A phenylalanine on a helix of the target, 23S rRNA-intervening sequence protein, presents its ring amid charged neighbours at the site studied here. The binder is a 79-residue, three-helix miniprotein. Every structure and effect on binding below comes from computation, with no experiment behind it.

Target: MKAGGQTMEIRKVSNNFHGTKFFPKRPVRSFRDLEVYQKTSQASSDVMRKITPKITGKYPMTDKMSQCLLTIPNLIAEAHSRRFEDEKAGLKLLDESMAECNKMVVYLEQVRDIYGGEVDRGVCEELIKTYIYSREKIFRLYKSWKRFQEEHERNAGRIREVK

Starting binder: SLSSATRARIEYLTFYLRSALRWYRDAQEAAAASGASDDDEEELEDLRLDIASVKAALYEYTGGDSEFIERVIEEFRAQ

Here is the predicted structure of the unmutated complex.
């Protein structure tokens, strides 16, 4: 019996392992592990369940608010999915998600102040805090990804300079 | 044989992993020297997630080469 690297025997076994082509490319749900994804997804559900049903047909911005709240977790997930393939696209998508969080704060403040008799004011306040917090956490991701981009660019310039 | 695009992506991700490991070590040392704050713990957690994400990407691009990834980490720790 030969323990060291007998390739012909391995090739026969490899043919029997053609099923390995179906190994998952993404073994973990990496964007699902992001706190900002989890919090903004939950906040979207809370707004759609607890706020929008009570103000549909009353608050003129209800449709835009609904589009905004659904867009935020999508932007975060896409940014994460593209971060290693296209760093600039990833950063731009994070920046857009921060802007959308700010818009949700404005919508929820308006709903709280105009329709406080129709909606639970405490739920609005909690959701406002969640979108403010989420924006700050997205900004931390943005700074971290930007730091690496800058380090990578410095390294590329250093390699060219040495040559 | 790997395409030049795949090889370049592996090199990029390996550089990322080394950078993140260095920043994690530096953050650990800074936290130990000054007493760990909530901000220090958040930075360490952010870097742990980064390291996990880049390892997962390397695993995908290398076709499951865990030995390569472990070797990069071991080489970093030995310096």

That ring is target Phe84, and binder helices 1 and 2 both rest against it. Each mutant is compared with the parent sequence, the best binder so far. Substitutions are always in the binder.

## Mutant 1

With p.Phe15Glu and p.Tyr59Trp, predicted binding gets worse. On helix 1, Phe15 lies against target Phe148, Glu151, His152 and Asn155. Glutamate keeps the Phe148 contact and hydrogen-bonds to His152 and Asn155, perhaps a poor trade for the ring's breadth. Neither side chain at 59 makes steady contact. The parent sequence stays.

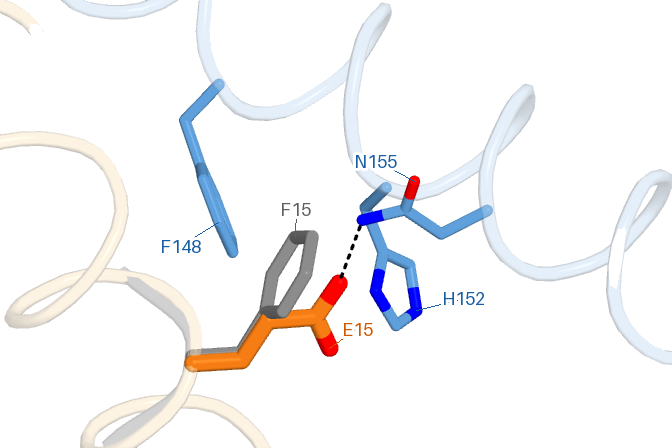
p.Phe15Glu near target Phe148, His152 and Asn155, with the old binder overlaid on the new pose, old side chain gray, new orange and target residues blue. Each close-up shows one of several predicted models, with close polar atoms joined by dashes; only those that persist from model to model count as bonds in the text.

## Mutant 2

Once p.Arg9Met, p.Asp46Leu and p.Phe68Leu are made, the modelled interaction is strengthened. Position 9 trades a hydrogen bond to the target Phe84 backbone for packing on Glu85. On helix 2, Leu46 leans on target Arg140 in place of a salt bridge, while binder Asp39 picks up a bridge to that arginine. Position 68 stays off the interface. No single substitution can be credited, and all three enter the parent sequence.

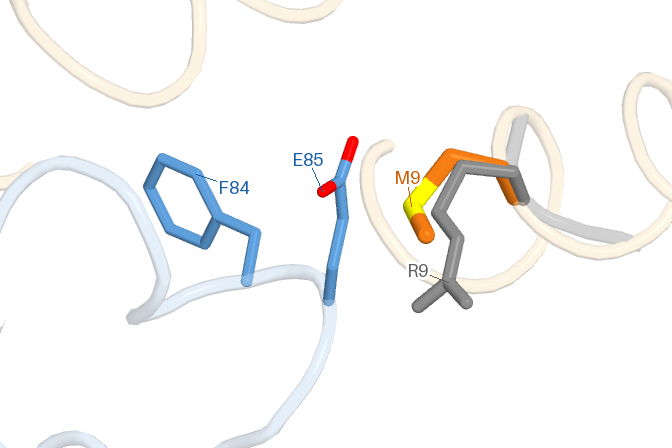
p.Arg9Met beside target Phe84 and Glu85, with the old binder overlaid on the new pose.

## Mutant 3

Together, p.Arg22Phe, p.Ala57Asp and p.Arg77Gly may render the binder far less potent in the prediction. No reliable pose emerges, so explanations are tentative. Arg22's salt bridge to target Glu151 is forfeited, a charge replaces the methyl against target Phe84, and glycine may loosen helix 3. None is kept.

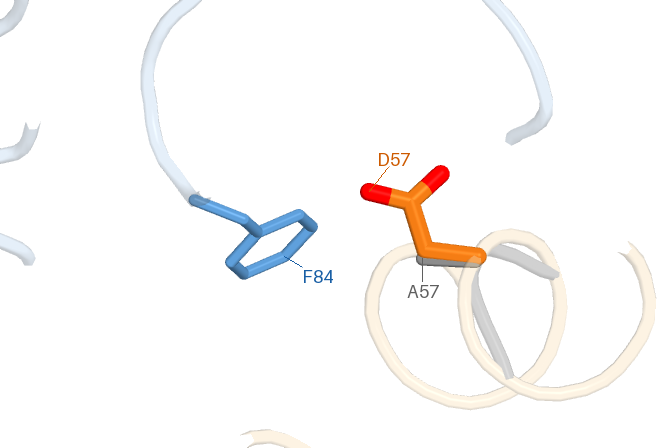
p.Ala57Asp near target Phe84, with the mutant overlaid on the earlier pose.

## Mutant 4

When it comes to p.Leu13Ile, p.Glu41Gln and p.Leu46Phe, computed binding gets worse. Ile13 still touches target Phe84, and position 41 has no steady partner. Phe46 extends beyond target Arg140 to Leu141 and Ser144, but the binder shifts and its Glu43 loses a salt bridge to target Arg147. The larger ring may displace useful contacts. The parent sequence stands.

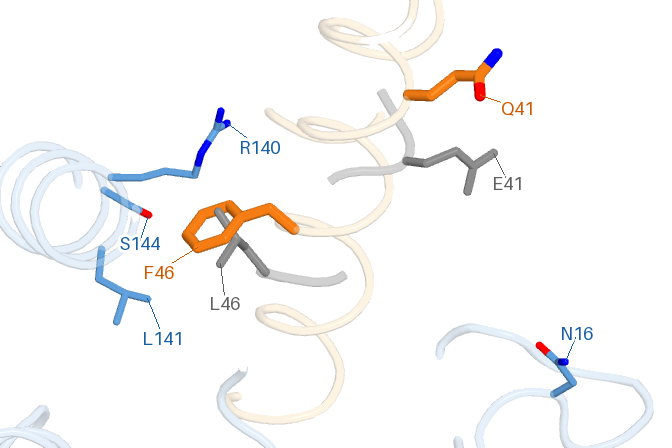
p.Leu46Phe and p.Glu41Gln with target Asn16, Arg140, Leu141 and Ser144.

## Mutant 5

Once p.Leu13Tyr, p.Leu47Arg and p.Leu49Tyr are made, the predicted interaction is severely undermined. Tyr13 stays on target Phe84, and Tyr49 newly reaches target Arg29, Leu34 and His80. Arg47 hydrogen-bonds to target Ser144 but brings positive charge near Arg147, a plausible repulsion. Binder Tyr12 and Phe15 also leave target Phe148. The mutant is dropped.

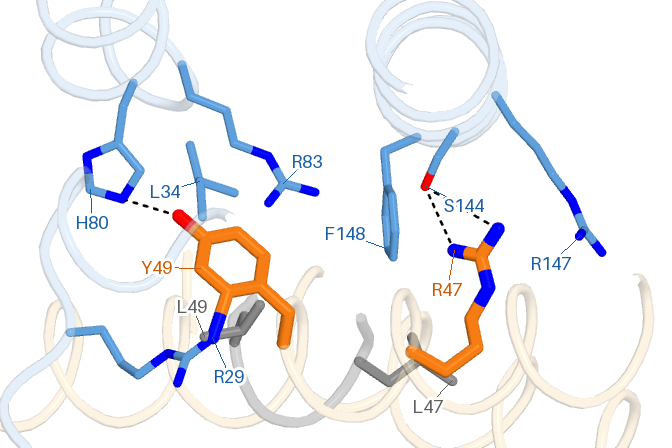
p.Leu49Tyr and p.Leu47Arg among target Arg29, Leu34, His80, Ser144 and Arg147.

## Mutant 6

The combination of p.Phe15Glu, p.Ser19Ile and p.Asp50Glu is expected to leave the binder about equally potent. Glu15 retains only a hydrogen bond to target Asn155, while Ile19 touches Glu151 as well as Phe148. Glu50 keeps the salt bridge to target Arg83, switches its hydrogen bond from Ser144 to Trp145 and reaches Phe148. Gains and losses may cancel, and the parent sequence remains.

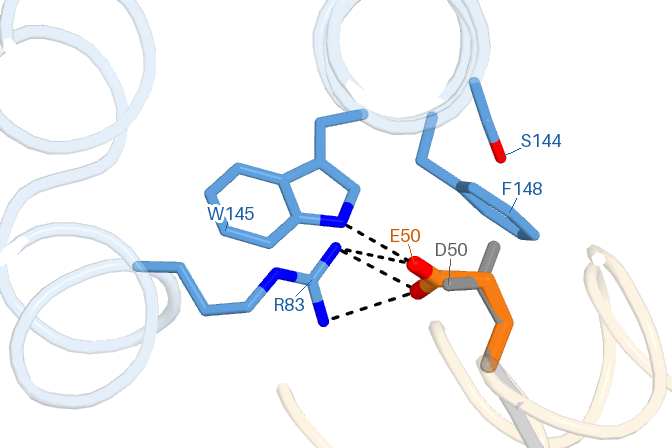
p.Asp50Glu with target Arg83, Ser144, Trp145 and Phe148, the old binder overlaid on the new pose.

## Mutant 7

Now, with p.Ser53Asp alone, predicted binding gets better. The helix 2 serine only rests on target Phe84. Aspartate keeps that contact, hydrogen-bonds to target His80 and forms a salt bridge with Arg83, so a short acid seems to suit this basic patch. The pose also shifts, bringing binder Ala57 and Tyr59 against the target loop spanning Arg26 to Arg29. Asp53 joins the parent sequence.

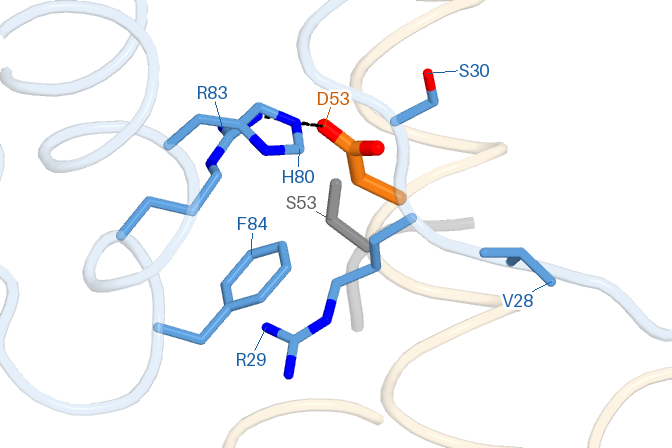
p.Ser53Asp beside target His80, Arg83 and Phe84.

## Mutant 8

Once p.Tyr16Trp and p.Glu70Trp are made, the computed interaction is undermined. On helix 1, Trp16 still packs against target Phe84 and Phe148, but only touches Arg83 where tyrosine makes a hydrogen bond. That lost bond may matter. Position 70, on helix 3, has no steady target contact. Neither substitution is kept.

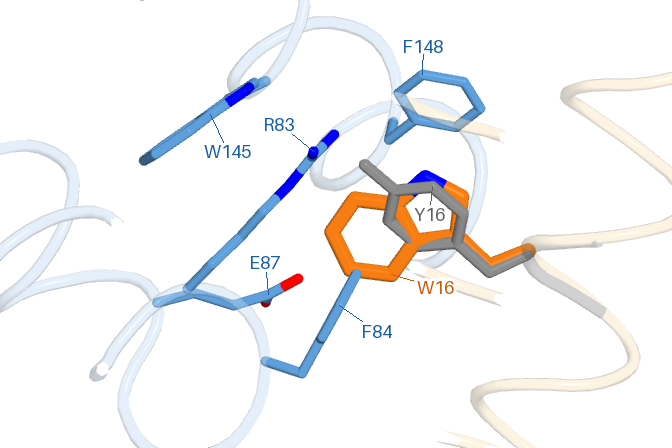
p.Tyr16Trp among target Arg83, Phe84 and Phe148.

## Mutant 9

Combining p.Ile51Glu, p.Tyr59Trp and p.Glu70Gln is predicted to render the binder far less potent, and the complex cannot be modelled with confidence. Of the original residues, only Tyr59 has steady target contacts, with Arg26 and Pro27. Ile51 may support the binder's own fold, which a charge could disturb. The parent sequence is unchanged.

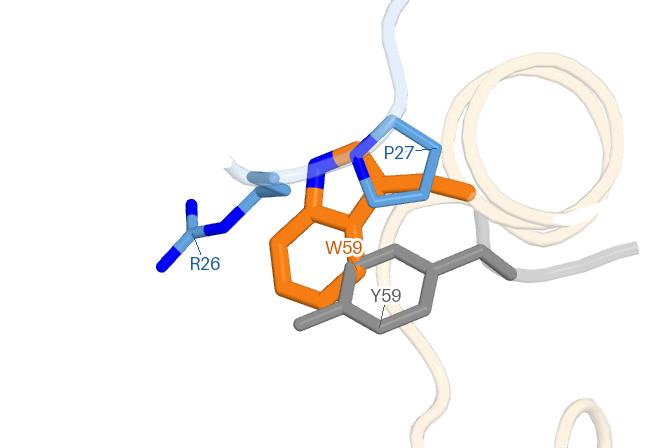
p.Tyr59Trp near target Arg26 and Pro27, with the mutant overlaid on the earlier pose.

## Mutant 10

As for p.Ala20Thr, p.Glu42Met and p.Glu60Arg, modelled binding gets worse. Met42 still lies against target Lys137 and Arg140 but gives up both salt bridges. Arg60 pairs with target Glu85 instead of Arg29, and position 20 has no steady contact. Removing two acids from a positive surface is a likely cost. All three are discarded.

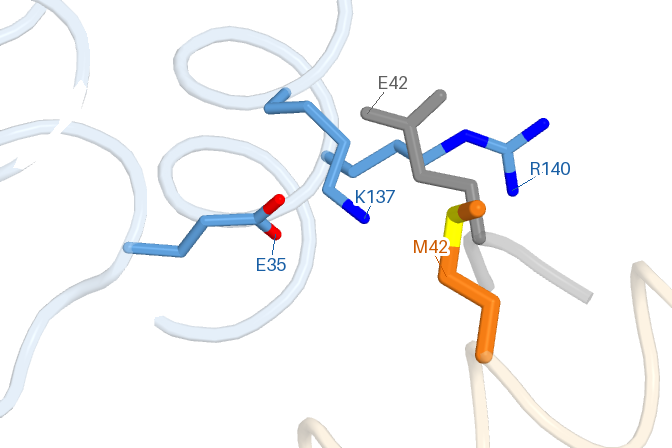
p.Glu42Met beside target Glu35, Lys137 and Arg140.

## Mutant 11

Once p.Met9Leu, p.Tyr16Phe and p.Ala57Leu are made, the predicted interaction is weakened. Leu9 still meets target Glu85. Phe16 keeps the aromatic packing but has no hydroxyl for target Arg83. Leu57 holds target Phe84 and loses Arg29, and binder Asp53 and Glu60 lose their salt bridges, perhaps because leucine pushes helix 2 away. The parent sequence stays.

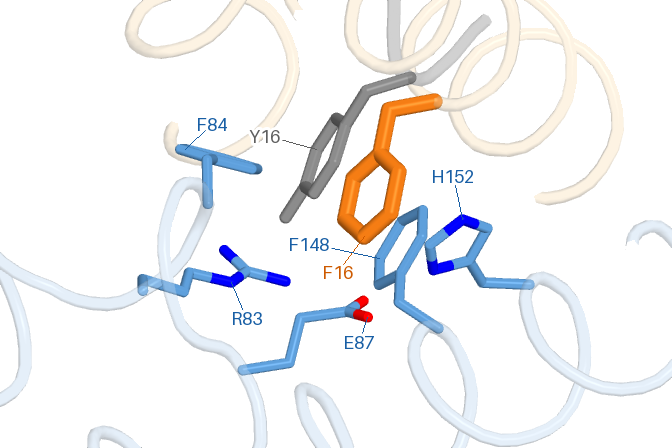
p.Tyr16Phe among target Arg83, Phe84 and Phe148.

## Mutant 12

The pair p.Tyr16His and p.Asp50Gln may render the binder more potent, by computation. His16 gives up the bond to target Arg83 but keeps Phe84 and Phe148, touches His152 and hydrogen-bonds to Glu87. Unlike tryptophan or phenylalanine, it finds a new polar partner. Gln50 exchanges the Arg83 salt bridge for a hydrogen bond and reaches target Phe148. Both enter the parent sequence, their separate effects unknown.

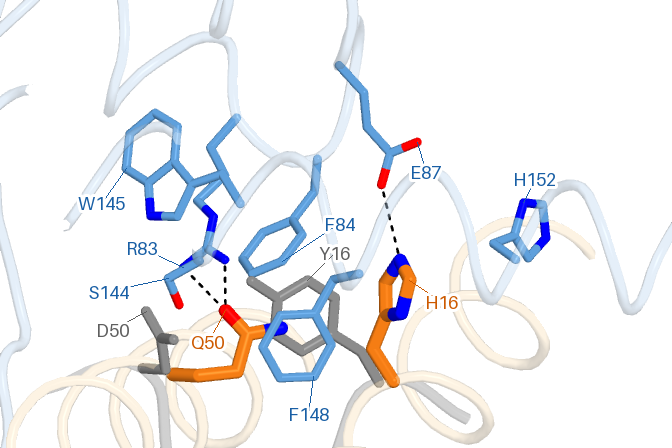
p.Tyr16His and p.Asp50Gln with target Arg83, Phe84, Glu87, Phe148 and His152.

## Mutant 13

Now, when it comes to p.Gln50Glu, p.Tyr59Trp and p.Glu70Gln, predicted binding gets better. Glu50 restores the salt bridge to target Arg83 while still touching Phe148. Trp59 lies on target Arg26 and Pro27, where Tyr59 no longer makes steady contact, and Gln70 remains off the interface. Binder His16 moves its hydrogen bond to target His152. All three are carried forward. Two are shared with mutant 9, which casts suspicion on p.Ile51Glu there, although the backgrounds differ.

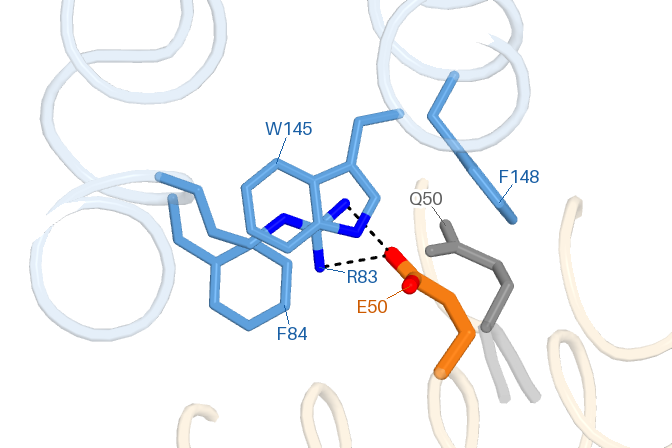
p.Gln50Glu beside target Arg83 and Phe148.

## Mutant 14

Once p.Glu43Tyr and p.Asp53Gln are made, the modelled interaction is sharply undermined. Tyr43 reduces the salt bridge with target Arg147 to a hydrogen bond. Gln53 hydrogen-bonds to target His80 and Arg83 and stays on Phe84, but no longer packs against His80. Neutral partners seem to serve this basic surface less well than acids. The parent sequence is retained.

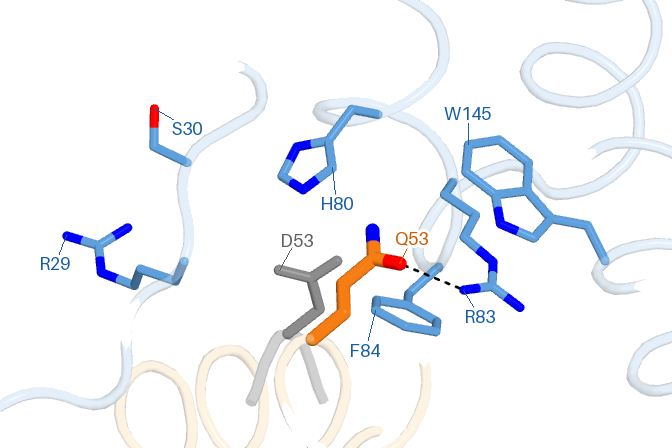
p.Asp53Gln near target His80, Arg83 and Phe84.

## Mutant 15

Introducing p.Phe15Leu, p.Glu42Trp and p.Leu47Ala is expected to render the binder far less potent. Leu15 loses the ring's contacts with target Glu151, His152 and Asn155, and Ala47 no longer reaches target Phe148. Trp42 covers target Glu35, Lys137 and Arg140 but forms no salt bridges. Each loss could contribute, and none of the substitutions is kept.

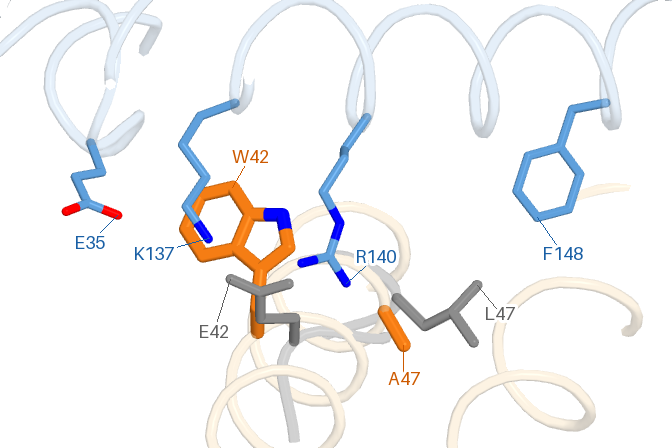
p.Glu42Trp and p.Leu47Ala with target Glu35, Lys137, Arg140 and Phe148.

## Mutant 16

With p.Leu13Met, p.Gln28His and p.Ala57Leu, computed binding gets much worse. Met13 and Leu57 both still touch target Phe84, position 28 has no steady contact, and binder Tyr61 loses its packing on target Glu85. Crowding is possible, but the contacts do not explain so large a drop. The parent sequence stands.

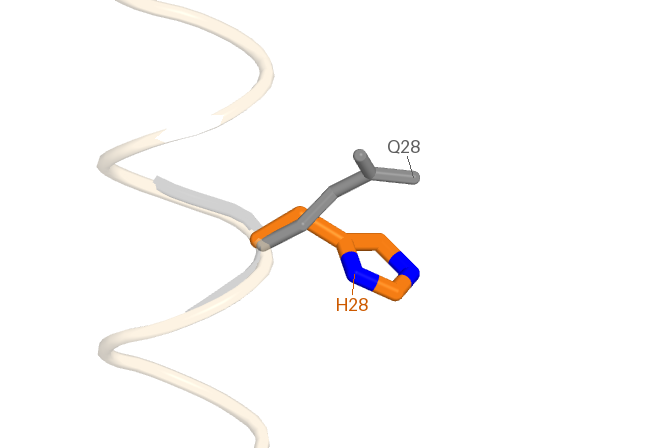
p.Gln28His, with the old binder overlaid on the new pose and no target residue close enough to draw.

## Mutant 17

Once p.Glu50Arg is made, the predicted interaction is undermined. Arginine packs against target Phe84 and Phe148 but cannot form the salt bridge to Arg83, and binder His16 loses its Phe84 contact and its hydrogen bond to target His152. Aspartate, glutamate and glutamine can all accept a bond from Arg83, which probably makes arginine the misfit. It is not kept.

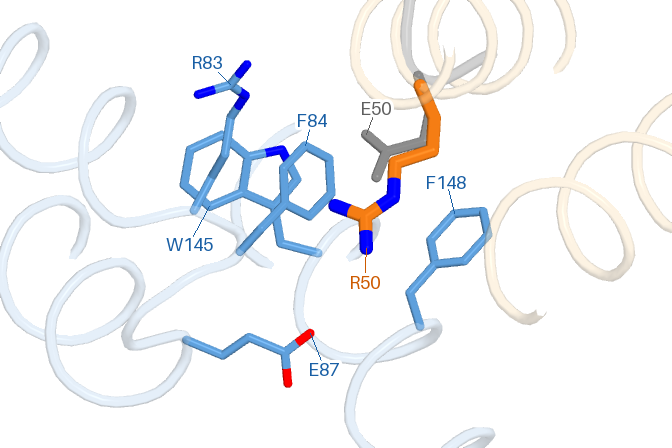
p.Glu50Arg among target Arg83, Phe84 and Phe148.

## What the target wants

The best design is mutant 13, confidently modelled and predicted to bind far better than the start. It carries Met9, His16, Leu46, Glu50, Asp53, Trp59, Leu68 and Gln70.

Final binder: SLSSATRAMIEYLTFHLRSALRWYRDAQEAAAASGASDDDEEELELLRLEIADVKAALWEYTGGDSELIQRVIEEFRAQ

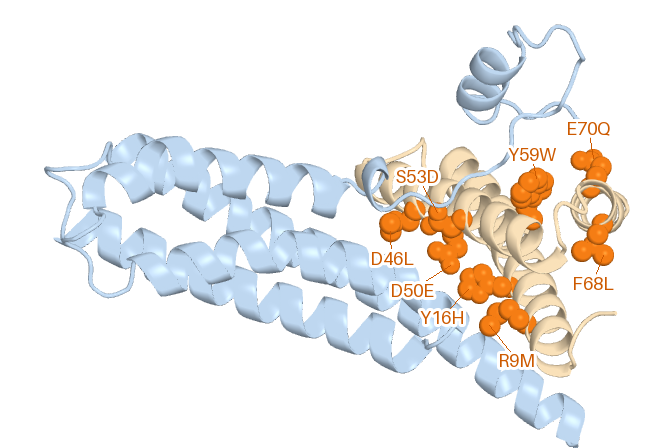
The final complex, with the target pale blue, the binder pale orange and side chains that differ from the start as orange spheres.

The predictions favor close packing around two target rings. Binder Tyr12, Leu13, Val54 and Ala57 surround Phe84, while Ser19, Ala20, Trp23 and Leu47 cover Phe148. The compact, polar ring of His16 touches both. At the edges, binder Phe15 lies on target His152 and Trp59 on the Arg26–Pro27 loop.

They also favor acids along helix 2: Asp39 and Glu42 for target Arg140, Glu43 for Arg147, Glu50 for Arg83, Asp53 for His80 and Glu60 for Arg29. Binder Arg22 supplies the opposite charge for target Glu151. Only positions 50 and 53 are tested alone, so the other preferences are less certain.

The predictions argue against positive charge at binder positions 47 and 50, neutral replacements for Glu42 or Glu43, and charge at 51. Every mutant that replaces Leu13 or enlarges Ala57 also fares worse, so those residues seem best left alone.